A tryptophan, set among leucines and other aromatic residues, marked the largely helical site examined here. It belonged to the target, an ArsR/SmtB family transcription factor from Agathobaculum desmolans, for which a 64-residue minibinder was varied. All structures and effects reported were computed, not measured.

Target sequence: MDCTENCLALAQGFAKERELLWALGEQTRQQVFLVLLEQEDQTGGLRVGEIAQRTHLSRPAVSHHLRILRQTGVVRLRKTGTKSYYSMNAETAVWDDLYDLLGRVCAVVHRAREKGAEKWT

Starting binder sequence: SIFRRALREARRASKSRSSILSFLKSERFQRLWEEMREEGRESGEDAFLASVLWAALVLRFFRS

Co-folded model of the target and the binder:
């Protein structure tokens, strides 16, 4: 409870990262992302139809989620002629910003645990 | 809290790329996700902490 409230308060200072986490916080969109994550080191990306087949989603639904993921910077599009390939953008600064936020969240969690332990030895 | 328990389970899963992917795809993670959303529902931030956990696992995957 206190840890949850402290983590939410911390996130108020990270407005862009908060918006990114909300964009990533939809389970269907996460399924699309996980398909790309599984293929991260083996392909030049996947087409909408391939992603739709693996997620059991319609092609319009996959396109919608990919658009949102591209807007956050965590997915990139590569066009080769008329074909569009989607892949993870593992080098984006947005991941570094998330790493910093997560480190601060962990510090809040550790501090709350230490205070609890100190009160009741 | 559910978030602290979920963090412990995520840490246990973070030993390899394959264990991270297995955990993210597991029913156990899906249940933790829903529990975190339920806990946060009154605040209007029902997906935020769950997304924090998910992002941490993805980042660990990249660095493993």
């Amino acid at each position: 409870m206190d840890c949850t409230e402290n983590c939410l308060a911390l996130a108020q200072g990270f407005a862009k990262e908060r918006e990114l986490l909300w964009a990533l916080g939809e389970q269907t969109r996460q399924q699309v992302f996980l398909v790309l994550l599984e293929q991260e080191d083996q392909t030049g990306g996947l087409r909408v139809g391939e992603i739709a087949q693996r997620t059991h989603l319609s092609r319009p639904a996959v396109s919608h989620h990919l658009r949102i993921l591209r807007q956050t910077g965590v997915v990139r599009l590569r066009k080769t002629g008329t074909k569009s390939y989607y892949s993870m953008n593992a080098e984006t600064a947005v991941w570094d910003d998330l790493y910093d936020l997560l480190g601060r969240v962990c510090a809040v969690v550790h501090r709350a645990r230490e205070k609890g332990a100190e009160k009741w030895t | 809290s559910i978030f602290r328990r979920a963090l412990r389970e995520a840490r246990r899963a973070s030993k390899s790329r394959s264990s991270i992917l297995s955990f993210l795809k597991s029913e156990r993670f899906q249940r933790l996700w829903e529990e975190m959303r339920e806990e946060g529902r009154e605040s209007g931030e029902d997906a935020f902490l769950a997304s924090v956990l998910w992002a941490a696992l993805v980042l660990r995957f990249f660095r493993s």

Mutations were made only in the binder, and each design was compared with the parent sequence, the best obtained up to that point.

The first design, F61Y/F62L/R63Q, altered the end of helix 4. F61 and F62 lay against target L37, F62 also reached target M88, A90 and W95, and R63 paired with target D96. The variant was predicted to bind about as well as the parent sequence, which was retained. Y61 still met target L37, L62 lost only target A90, and Q63 gave up the salt bridge, merely grazing target Y99. That ion pair may have been dispensable, although opposing effects could have cancelled.

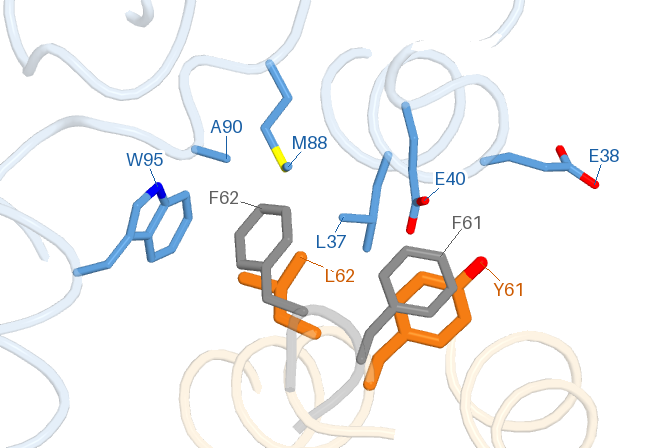
F61Y and F62L near target L37, M88 and W95, with old side chains in gray, new ones in orange and target residues in blue. Throughout, dashed lines are the polar contacts of just the one model drawn; the text goes by what most predictions agree on, which may be fewer bonds.

F3V shortened a helix 1 residue that only brushed target V109. Relative to the parent sequence, it seemed to disfavor the modeled complex and was dropped. No reliable pose emerged. So slight a contact hardly explained the loss; the ring may also have supported the binder's own fold.

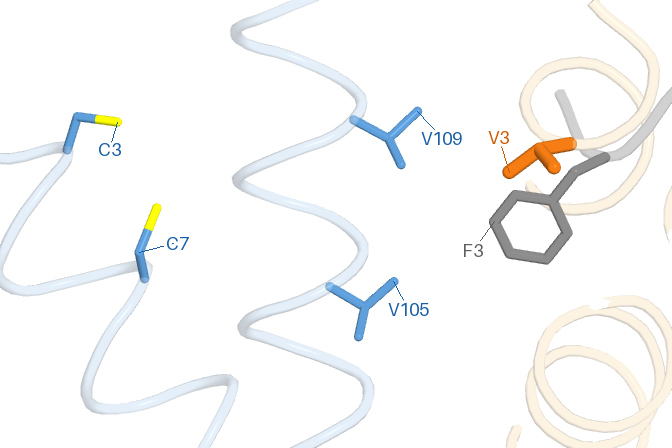
F3V beside target V105 and V109.

In R4E/F48Y/A55W, the original R4 lay against the like-charged target R113, while in helix 4, F48 touched target L8, A11 and L21, and A55 touched target L98. Modeling suggested poorer binding, and the design was discarded. Its placement was uncertain. Any benefit of reversing the charge may have been outweighed by forcing a hydroxyl and a bulky indole into nonpolar packing.

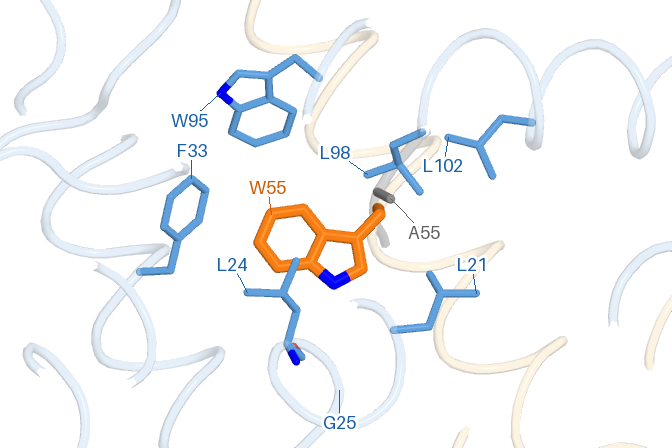
A55W among target L21, F33, W95 and L98.

R4I/F62S replaced the same arginine beside target R113, together with the phenylalanine spanning target L37, M88, A90 and W95. When it was modeled, the complex was strongly destabilized, so the parent sequence stood. No dependable pose was obtained. A small, polar serine would plausibly leave that hydrophobic patch uncovered, though its effect was not separated from that of R4I.

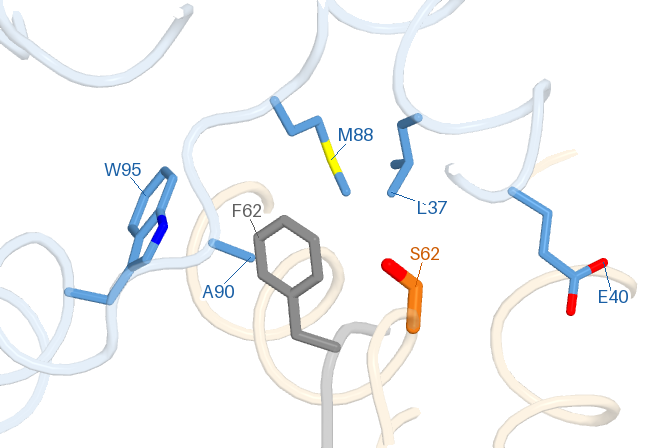
F62S near target L37, M88 and W95.

W33D/S51I changed the helix 3 tryptophan resting on target G25, Q27 and Q30, and the helix 4 serine hydrogen-bonded to the backbone of target L21. This variant was predicted to be a far worse binder and was rejected. It could not be positioned with confidence. Isoleucine cannot donate a side-chain hydrogen bond and its branching may have crowded the site, while aspartate placed a charge where a broad ring had been.

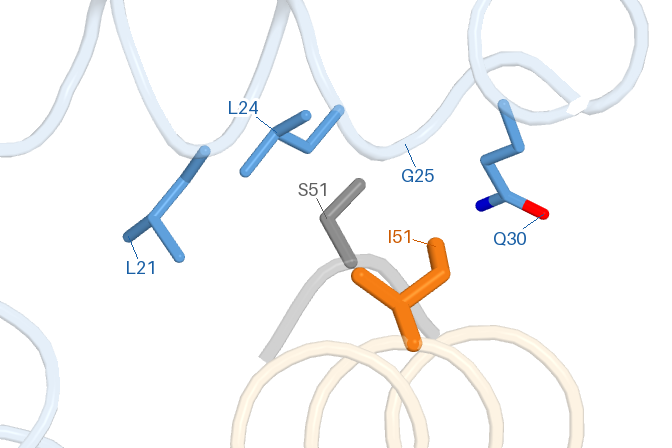
S51I beside target L21, L24 and G25.

V58A trimmed a helix 4 valine nestled against target F33 and W95. The mutation appeared to disfavor the computed complex severely and was abandoned. No trustworthy pose remained. Since only two methyl groups had been removed, close filling of the space between these aromatic residues was probably essential.

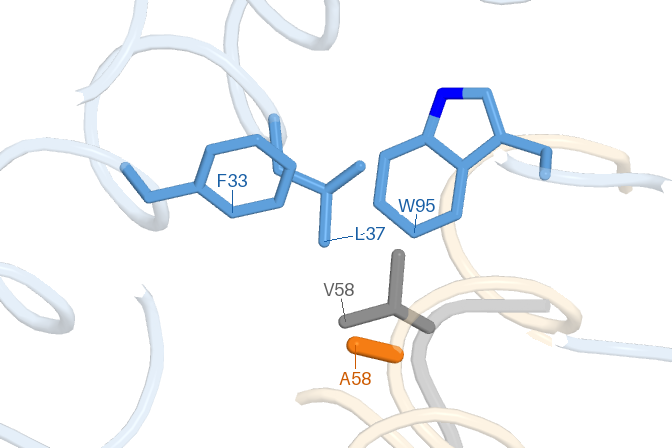
V58A, overlaid on the parent pose, with target F33, L37 and W95.

W33Q/W54F exchanged two tryptophans, W33 on target G25, Q27 and Q30, and W54 of helix 4 on target L24, Q30 and F33. The calculation suggested better binding, and this design became the parent sequence. Q33 hydrogen-bonded to target Q30, F54 kept the earlier contacts and added target L34, and binder R37 gained a hydrogen bond to the backbone of target G25. A neutral amide apparently suited this polar edge and a smaller ring the neighboring hydrophobic surface, but neither mutation was tested alone.

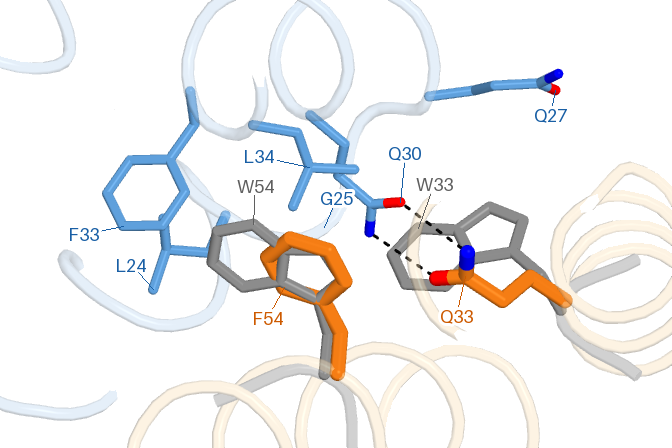
W33Q and W54F near target L24, Q30, F33 and L34.

L24I/L59I substituted isomers for the helix 2 leucine touching target L34 and the helix 4 leucine touching target W95 and Y99. In the model the complex was destabilized, and both leucines were kept. Yet those contacts persisted, I59 added target L98, and binder F61 reached target E40. The contacts thus offered no explanation, although isoleucine's lower helix propensity might have contributed.

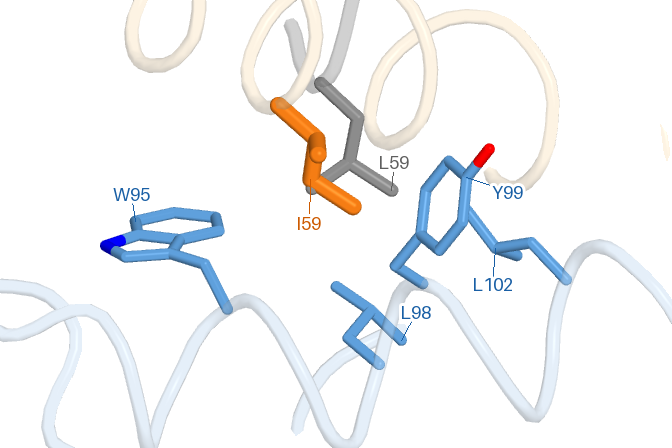
L59I among target W95, L98 and Y99.

F62L was next examined alone, at a position then touching target L37, M88 and W95. The variant was predicted to be a better binder and replaced the parent sequence. Leucine met the same three residues, so the gain perhaps reflected an easier fit of its flexible, aliphatic side chain. No benefit had been evident in the first design, where the background and accompanying mutations differed.

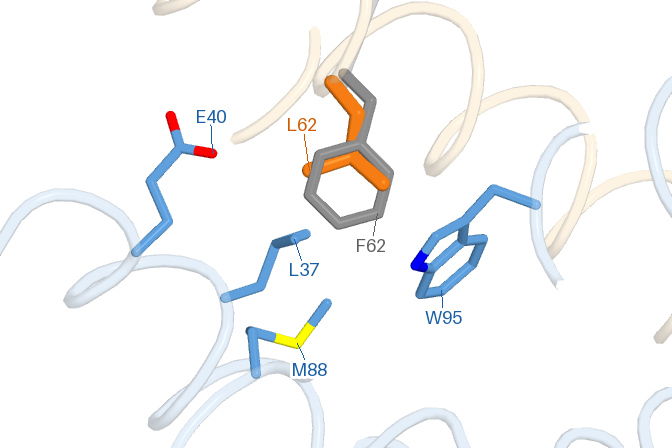
F62L near target L37, M88 and W95.

L21V/R37V/L62M altered binder L21, which lay on target E38 from helix 2, along with R37, bonded to the backbone of target G25, and L62, on target L37, M88 and W95. The combination seemed to disfavor the predicted complex and was set aside. V21 still touched target E38, but V37 made no stable contact and M62 retained only target W95. A new hydrogen bond from the backbone of binder Q30 to target Q27 apparently did not offset these losses.

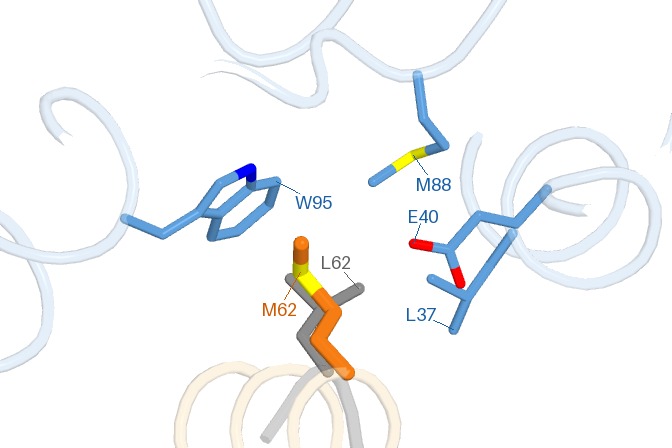
L62M near target L37, M88 and W95.

R17K/L21M/S51Q involved the helix 2 arginine paired with target E40, the leucine on target E38, and the serine bonded to the backbone of target L21. Modeling suggested improved binding, and all three mutations were carried forward. K17 preserved the salt bridge, and the longer M21 reached target L37 as well as E38. Q51 lay against target L21 without the hydrogen bond, making its loss an unlikely sole cause of the W33D/S51I result. The added packing may have helped, but the contributions were not resolved.

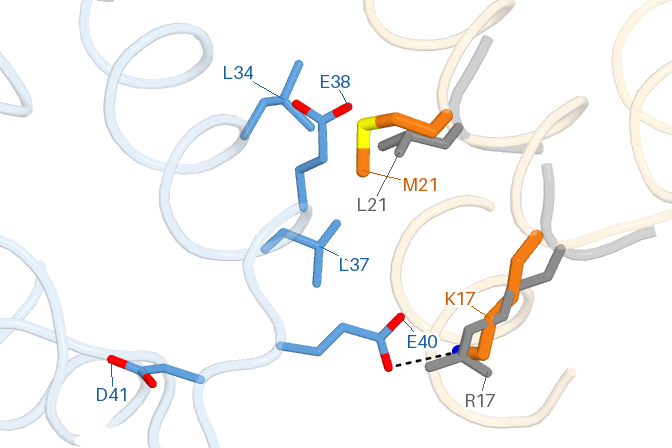
R17K and L21M near target L37, E38 and E40.

K17Y/F54Q replaced the lysine paired with target E40 and the ring contacting target L24, Q30, F33 and L34. The modeled complex was greatly destabilized, and the design went no further. Its pose was indeterminate. Loss of the charge pair, a polar amide on a mostly hydrophobic surface, or both could have been responsible.

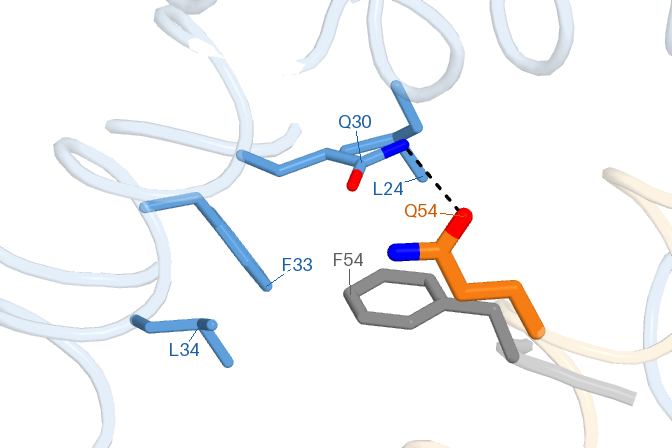
F54Q among target L24, Q30, F33 and L34.

L24Y/L59Y enlarged the leucine on target L34 and the leucine now surrounded by target W95, L98, Y99 and L102. The variant was predicted to bind far more poorly and was not adopted. No credible pose was found. Together with the isoleucine result, this suggested that at least one position required leucine's shape rather than hydrophobic bulk alone.

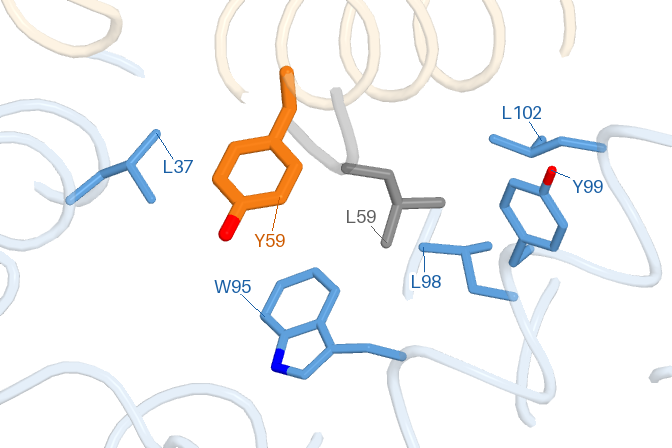
L59Y, overlaid on the parent pose, with target W95, L98, Y99 and L102.

K25R exchanged the helix 2 lysine that formed a salt bridge with target E38. It seemed to leave predicted complex formation essentially unaffected, and lysine was retained. Arginine made the same bridge, implying that either cation served.

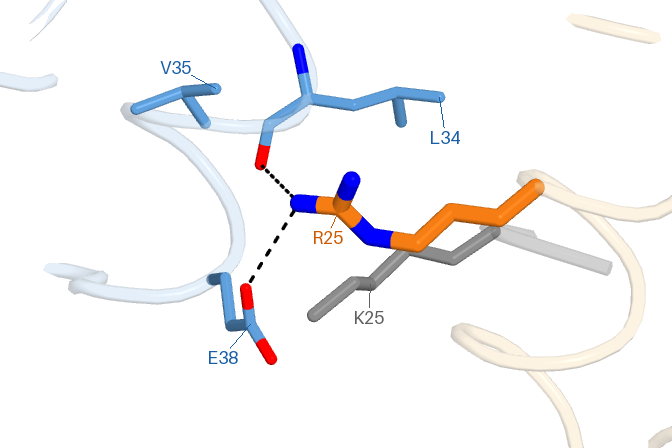
K25R beside target L34 and E38.

K25M/V52L/R63L changed that lysine, paired with target E38, and two helix 4 residues, V52 on target L102 and R63, now on target Y99. The calculation suggested poorer binding, so the parent sequence was kept. M25 lay against target L34 and E38, both new leucines maintained the earlier contacts, and binder Q51 reached target G25. The extra packing probably failed to compensate for the lost salt bridge, although the leucines may also have been unfavorable.

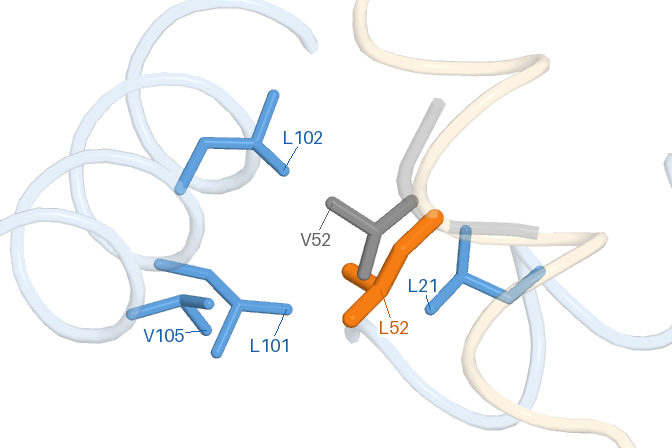
V52L near target L21, L102 and V105.

K17R/Q33R/L62A mutated the lysine paired with target E40, the glutamine bonded to target Q30, and the leucine then covering target L37 and W95. In the model the complex was sharply destabilized, and the design was rejected. It yielded no reliable pose. Arginine had previously been accommodated at position 17, so the likelier causes were a charge at 33 or the truncation at 62, echoing the designs containing W33D and F62S.

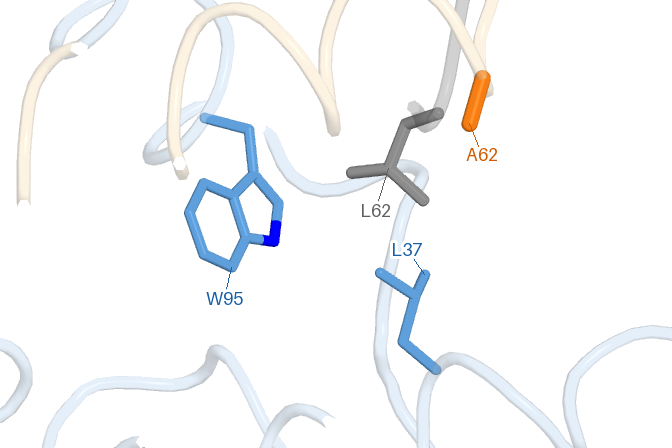
L62A beside target L37 and W95.

The best design overall thus carried R17K/L21M/W33Q/S51Q/W54F/F62L. It had a confidently modeled interface and was predicted to bind far better than the starting binder.

Final binder sequence: SIFRRALREARRASKSKSSIMSFLKSERFQRLQEEMREEGRESGEDAFLAQVLFAALVLRFLRS

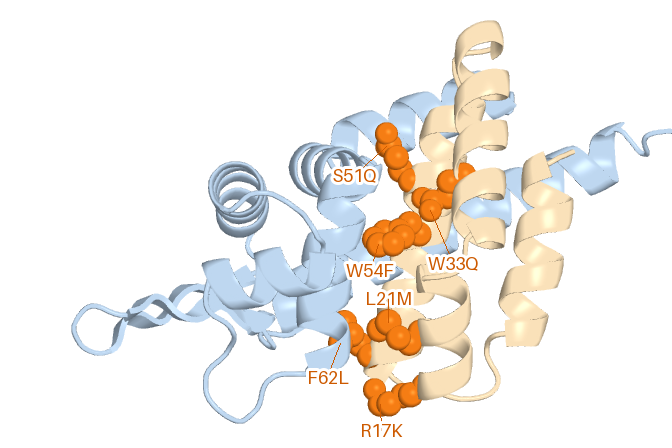
The final complex, with the target in pale blue, the binder in pale orange and side chains differing from the start as orange spheres.

Taken together, the predictions favored a closely fitted hydrophobic face on binder helix 4: F54 against target L24, F33 and L34, V58 against target F33 and W95, L59 among target W95, L98, Y99 and L102, and L62 over target L37 and W95. Around it, they favored cations at binder positions 17 and 25 for target E40 and E38, with M21 and L24 covering target L37 and L34. At the polar edge, the preferred arrangement had neutral Q33 bonded to target Q30, R37 to the backbone of target G25, and Q51 resting on target L21. The clearest changes to avoid were shrinking F3 or V58, each tested alone. Evidence from combined mutations also argued against very small residues at 62, a polar residue at 54, bulky rings at 24, 55 or 59, a charge at 33, and removal of either salt bridge.